# Minibinder mutations against eIF2B subunit alpha

The target was the alpha subunit of translation initiation factor eIF2B from Entelegynae, a group of spiders, though the sequence may cover only one domain. The site comprised several helices, a stretch of β-strand and neighboring loops.

Target sequence: MDNERAVEKFKNLLVDDPDLSPAVAALRVLMDFMNEDTSETIQGLEKSIKSLVEALNTVDFSVTSVKSACELFMRFITLASLDHSDIKECRRVLSLRAVKFLRRVSNARAKIAKIGEKFIFDDQVILIHSHSRVVYQTLVEAHASKKRFHVYITESAPDFSGKLMYEKLEKAGLSCTLILDAAVSYVF

Starting binder, 87 residues: GRKFIIISPDDLAELEAVLLADEDDDDDDEEEELALKAAAAALFTRTSDSPESRRLARPPLSKFKRRSKNPHAQRYFRLVEKLLDSH

Predicted starting complex, target first:
Amino acid sequence: MDNERAVEKFKNLLVDDPDLSPAVAALRVLMDFMNEDTSETIQGLEKSIKSLVEALNTVDFSVTSVKSACELFMRFITLASLDHSDIKECRRVLSLRAVKFLRRVSNARAKIAKIGEKFIFDDQVILIHSHSRVVYQTLVEAHASKKRFHVYITESAPDFSGKLMYEKLEKAGLSCTLILDAAVSYVF
Amino acid sequence: GRKFIIISPDDLAELEAVLLADEDDDDDDEEEELALKAAAAALFTRTSDSPESRRLARPPLSKFKRRSKNPHAQRYFRLVEKLLDSH
Repeated sequence: MDNERAVEKFKNLLVDDPDLSPAVAALRVLMDFMNEDTSETIQGLEKSIKSLVEALNTVDFSVTSVKSACELFMRFITLASLDHSDIKECRRVLSLRAVKFLRRVSNARAKIAKIGEKFIFDDQVILIHSHSRVVYQTLVEAHASKKRFHVYITESAPDFSGKLMYEKLEKAGLSCTLILDAAVSYVF
Repeated sequence: GRKFIIISPDDLAELEAVLLADEDDDDDDEEEELALKAAAAALFTRTSDSPESRRLARPPLSKFKRRSKNPHAQRYFRLVEKLLDSH
């Protein structure tokens, strides 16, 4: 897999799954690229991965979380290379660490949401800003637990991410109201 | 009037919990549980409109970082903060 195909895969992951974190998408692409890499030396593997990291960081979708995910992946390579001089063992350790990290990140949102719903009680009125995947799941978990509450969501101009959040919550059956950013003081 | 709870739109929580529990042993599970609780509490801010009040009310990754003695964990906390500031 060359860098252009890897960047295309990254973009497609983000388009195909709106709930996927860009950091997780970048890590998945880095893992797939590493698994298809044929370098016979650790230095060759590191060079190939650095080249892809540079390409990922120049994409218009690239946000600070993508840069941080790439730095984390490069750290996995460094740690594996310090412990193992054999390229096959280095690949194995790198793959194990990356898979474990991805699994933990993938599970963390649900665990946080389950704990967070305990802070939501009946008859609360909740104000949220913008879009957040973990806030969305927390509110849905509280709703599934039969808690009765109302959510006010700011529109979050100019990107309107709060409007997207409102639409998701409404589709999930929650009681919610979309408000203008300037209207927050009138709701109190 | 009704009580209002302002939930911080903070996606930091899932990555903080995972990176804080990067070590594979029983202590990692305990650190992960603490991180998950801190992350969940960080979602909630009552009646605060100021950015300074939000930072002060936020249960602290910095407080958890001060408790951790693992130098590896300290470096990962900084990286997690960068990852999460972009959400």

All structures and binding changes were computed from predicted interfaces, and none was measured. A script chose each round's binder mutations and applied them to the baseline, the best design so far. The first baseline had no reliably predicted binding pose.

## Round 1: D11F+E32S+A40Q

Basically, D11F+E32S+A40Q pushed predicted binding downward. The mutations removed acids from a loop and helix 2 and enlarged an alanine in that helix. Neither design docked reliably, so contacts could not explain the drop. The baseline stayed.

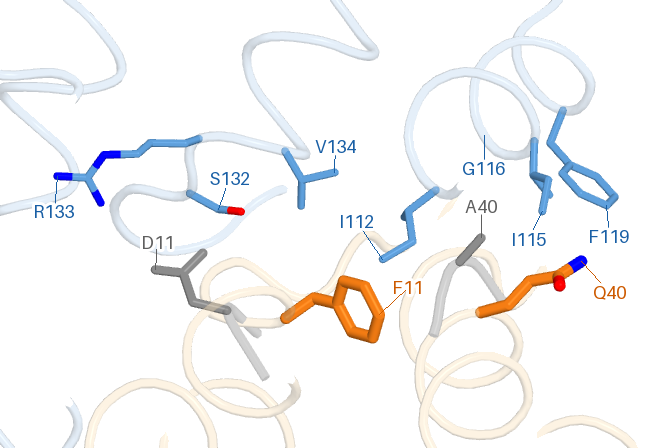
D11F and A40Q near target I112, I115, S132 and R133, with old side chains gray, new ones orange and target residues blue. Only one of the repeated predictions is pictured each time, with dashes for its possible hydrogen bonds; the text counts only contacts that most of the models share.

## Round 2: E14R+F44Y

The predicted consequence of E14R+F44Y was weakened binding. One mutation reversed a charge in helix 1, and the other added a hydroxyl to a ring in helix 2. The pose remained uncertain, leaving the cause unknown, and both were dropped.

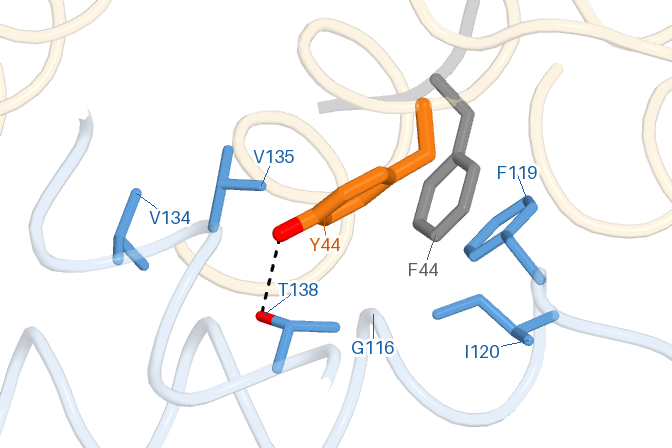
F44Y with target G116, F119, I120 and T138.

## Round 3: R75P+L79M+L83A

It seemed that R75P+L79M+L83A, placed in the baseline, was largely inconsequential for predicted binding. All three lay in helix 4, which proline might be expected to distort, but there was still no dependable pose to interpret. None was kept.

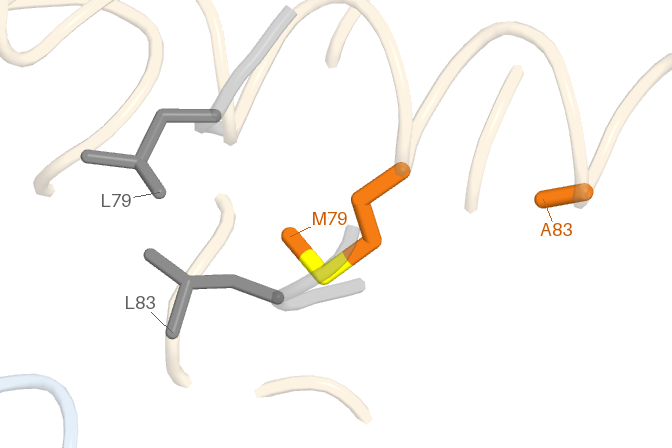
L79M and L83A, with the old binder laid onto the new pose and no target residue close enough to draw.

## Round 4: F4L+P9G+A39V

Carrying F4L+P9G+A39V, the modelled complex appeared more stable than the baseline, which it replaced. A credible pose emerged. L4, in the N-terminal loop, lay against target Q124 and I126 and formed backbone hydrogen bonds with target V125 and L127, as a pairing β-strand would. V39 in helix 2 grazed target I112, while loop residue G9 made no lasting contact. Glycine may have freed the chain to pair, but no mutation was tested alone.

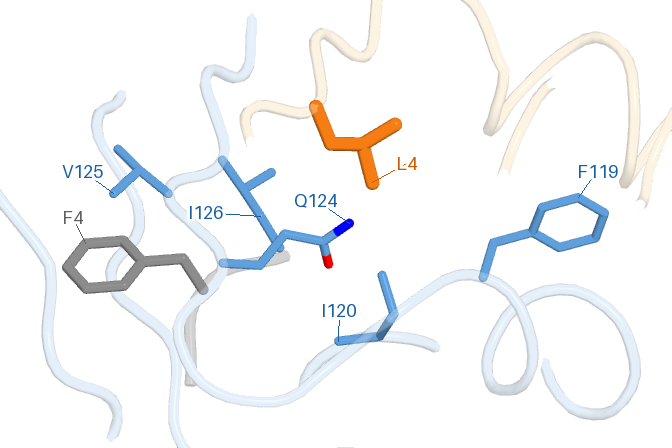
F4L with target Q124, V125 and I126, the old binder laid onto the new pose.

## Round 5: K3H+D11E+E14D

Basically, K3H+D11E+E14D drove predicted binding down, and the variant was discarded. In the baseline, K3 rested on target F188. D11 touched target S21 and held target R133 by a salt bridge and a hydrogen bond to its backbone. E14 touched target A108 and paired with target R109. The variant had no reliable pose although both acids kept their charge, suggesting that their reach mattered, though K3H could also have been responsible.

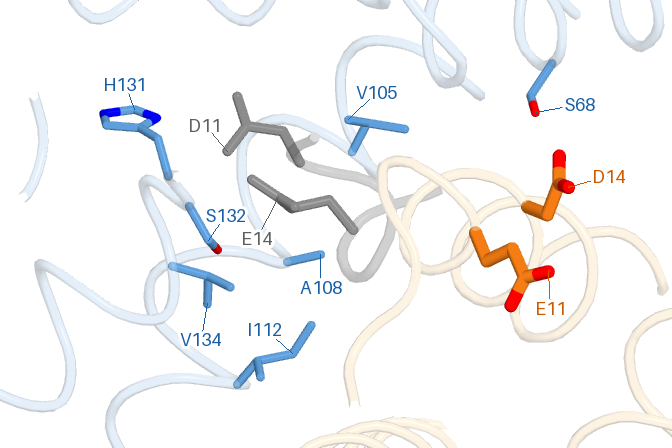
E14D and D11E near target A108, S132 and V134, the variant laid onto the earlier pose.

## Round 6: D10E+D11Q+A57I

The computed consequence of D10E+D11Q+A57I was greatly weakened binding, so the baseline stood. Loop residue D10 had contacted target V63 and S65, and A57 in helix 3 had brushed target F119. Docking again became uncertain. Neutral glutamine could not reproduce D11's salt bridge to target R133, a plausible contributor.

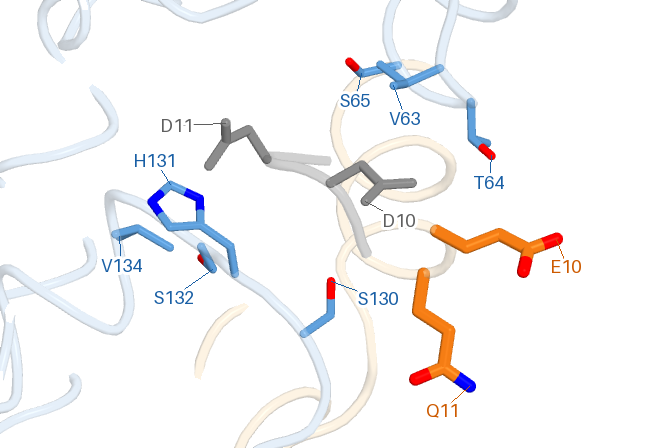
D11Q and D10E near target V63, S65 and S132, the variant laid onto the earlier pose.

## Round 7: A13W+L36I+L56K

It seemed that A13W+L36I+L56K was unfavorable to predicted binding, and it was not kept. In helix 1, W13 only skimmed the target, much as alanine had. In helix 2, I36 retained target K111 and I112 but lost A108. K56 in helix 3 gave up leucine's contacts with target F119 and F121, probably because a charged side chain suited those rings poorly. Binder I6 also lost a backbone bond to target H129.

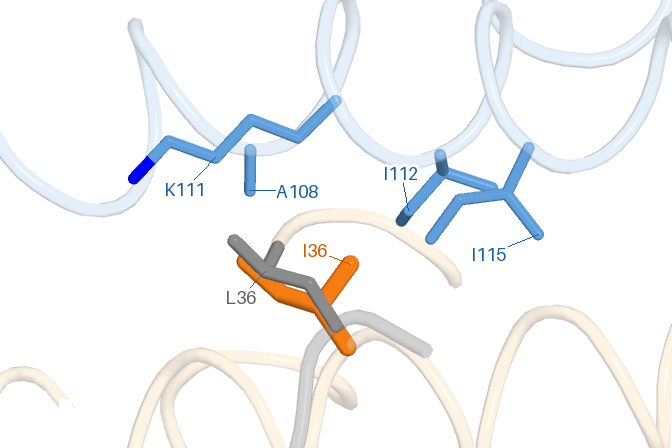
L36I with target A108, K111, I112 and I115.

## Round 8: A13E+S53V

Carrying A13E+S53V, the predicted complex appeared far more stable and became the baseline. Where alanine had hardly reached the target, E13 hydrogen-bonded to target S132 and lay against V134. V53 in helix 3 remained marginal, near target F119 and F121. The N-terminus also slid: K3 took over R2's backbone bond to target V125, and L4 settled on target V125 and F188. E13's polar contact was the likelier explanation, though it was not isolated.

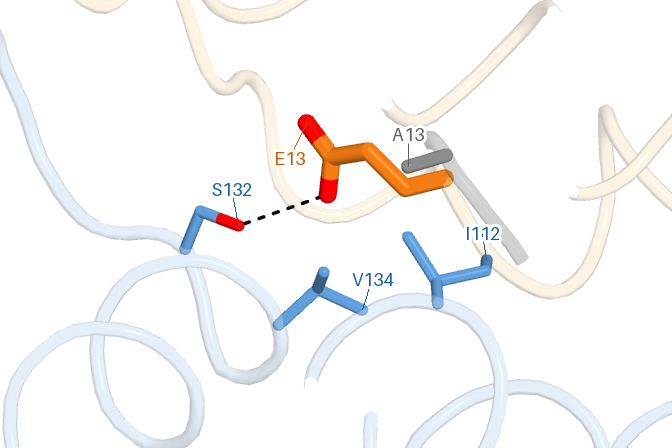
A13E with target I112, S132 and V134.

## Round 9: L4M+L15F+E33M

Basically, L4M+L15F+E33M sent predicted binding sharply downward and was rejected. M4 moved to target F119, I120 and I126, and the strand pairing slipped back toward its earlier register. F15 in helix 1 added target A23 and L72 to leucine's partners, A69 and F101. M33 in helix 2, like glutamate, only grazed target I115. Extra contacts did not mean a better fit, perhaps because of the slip or crowding by the ring.

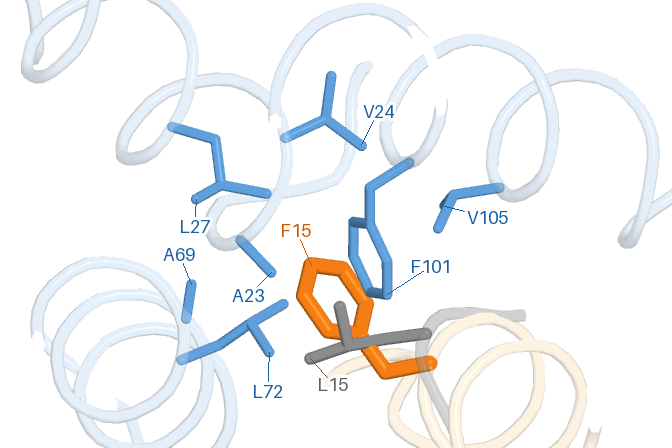
L15F with target A23, A69, L72 and F101.

## Round 10: V18W+E32I+V39L

The modelled consequence of V18W+E32I+V39L was much weaker binding, and the baseline held. V18 in helix 1 had nestled against target F101, R104 and V105, E32 had formed a salt bridge with target K111, and V39 had met target I112. No trustworthy pose survived. Larger side chains may have overfilled both valine sites, and isoleucine could not pair with lysine.

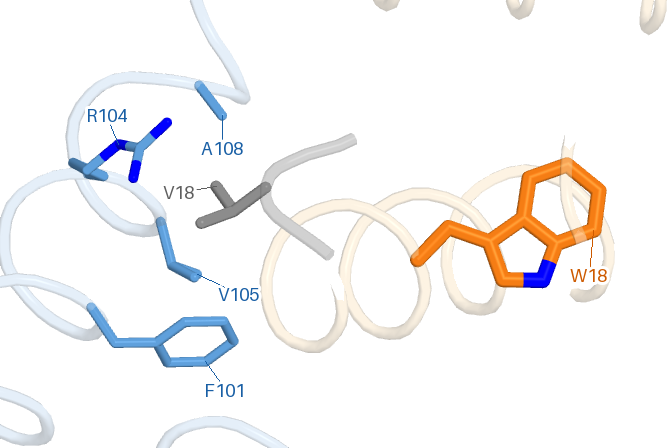
V18W with target F101, R104 and V105, the variant laid onto the earlier pose.

## Round 11: R2K+L4D

It seemed that R2K+L4D was unfavorable to computed binding, so neither was retained. R2 had hydrogen-bonded to the backbone of target V187, whereas K2 only brushed target D123. D4 lost target F188 and scarcely reached V125, consistent with a charge being ill suited to that hydrophobic patch. Neighboring strand contacts also fell away.

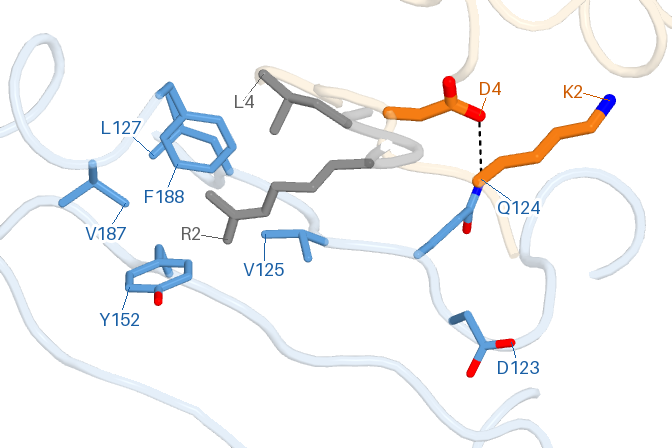
L4D and R2K with target D123, V125, V187 and F188.

## Round 12: L4P+E23Q

Carrying L4P+E23Q, the complex appeared more stable in the model and became the baseline. P4 kept leucine's contacts with target V125 and F188, although K3 lost its backbone bond to target V125. Loop residue 23 went from grazing target R75 to no lasting contact. The contacts did not explain the gain, but proline may have stiffened the entry to the strand.

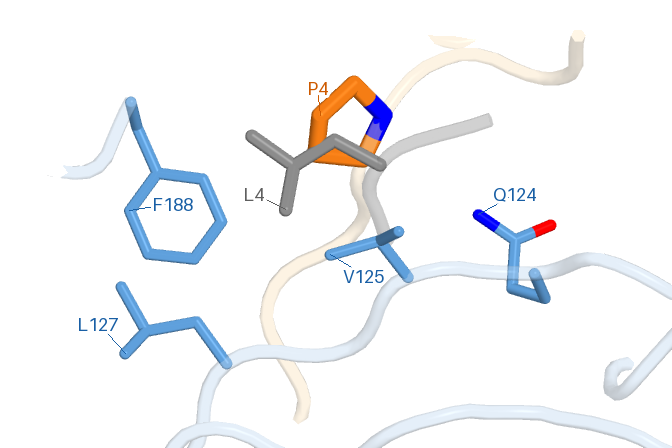
L4P with target Q124, V125, L127 and F188.

## Round 13: D22N+P71L

Basically, D22N+P71L pushed predicted binding far downward, and both were dropped. Neither loop position held onto the target before or after. Yet the pose shifted, and D11 lost its hold on target R133 while L12 moved against target S132 and V135. The effect was presumably indirect, through the binder's own shape.

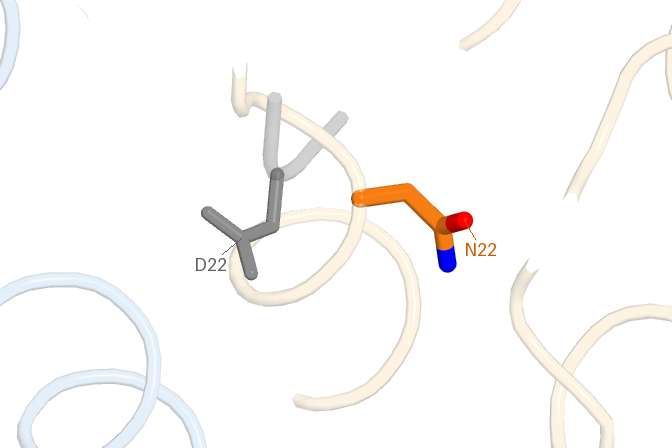
D22N, with the old binder laid onto the new pose and no target residue close enough to draw.

## Round 14: R2K+L12F+E32M

The predicted consequence of R2K+L12F+E32M was severely weakened binding, leaving the baseline unchanged. K2 traded arginine's contacts with target F121 and Q124 for a hydrogen bond to the target D123 backbone. In helix 1, residue 12 left target S65 and S68 for V134. M32 met target R104 instead of forming a salt bridge with K111. The pose shifted, again separating D11 from target R133, so lost charge pairs probably contributed.

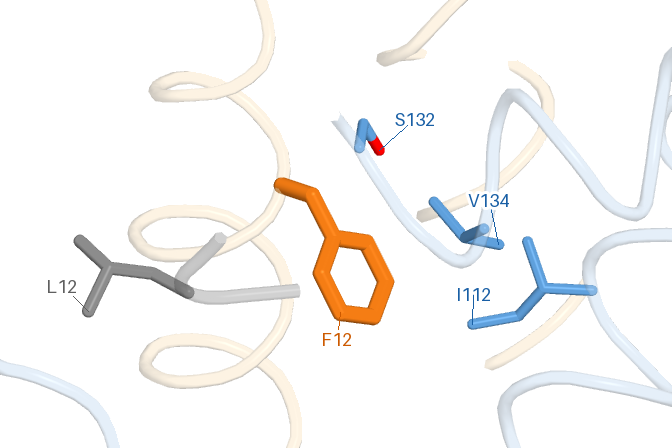
L12F with target I112, S132 and V134, the old binder laid onto the new pose.

## Round 15: R2T+D24Q

It seemed that R2T+D24Q was strongly unfavorable to predicted binding, and it was discarded. T2, perhaps too short, lost target F121 and Q124. Loop residue 24 lost its faint contact with target K100. Farther away, E13 lost its hydrogen bond to target S132, and E14 no longer leaned on target R109 and V134, suggesting that helix 1 had loosened.

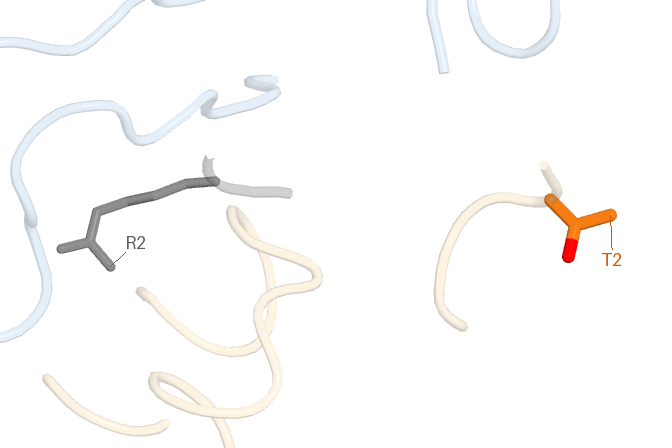
R2T, with the old binder laid onto the new pose and no target residue close enough to draw.

## Final design

The best design came from round 12 and carried F4P+P9G+A13E+E23Q+A39V+S53V. It had a confidently modelled interface and was predicted to bind far better than the start.

Final sequence: GRKPIIISGDDLEELEAVLLADQDDDDDDEEEELALKAVAAALFTRTSDSPEVRRLARPPLSKFKRRSKNPHAQRYFRLVEKLLDSH

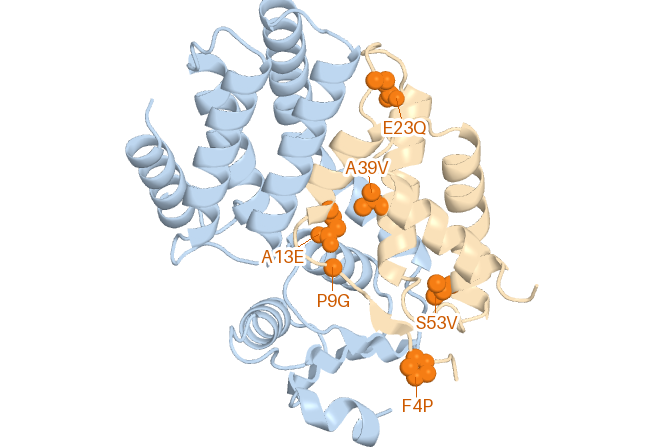
The final complex, with the target pale blue, the binder pale orange and side chains that differ from the start as orange spheres.

## What the predictions favored

The predictions favored a short binder strand, I5 to I7, pairing with target V125 and L127. Ahead of it, they favored arginine at position 2 and proline, or less so leucine, at position 4, against target V125 and F188. After it, G9 hydrogen-bonded through its backbone to target S130.

Acidic binder residues supplied polar anchors: D11 to target R133, E13 to S132, E14 to R109 and E32 to K111. Aliphatic L12, L15, V18 and L19 seated helix 1 against the target's helices. L36, V39 and A40 covered target I112 and I115, while F44 and L56 met target F119, with L56 also reaching F121.

Predicted binding suffered in variants that neutralized or resized the anchoring acids, put aromatic bulk into helix 1, placed charge at position 4 or 56, replaced R2, or altered the noncontacting D22 and P71. Every round combined mutations, so these preferences remained inferences for any single position.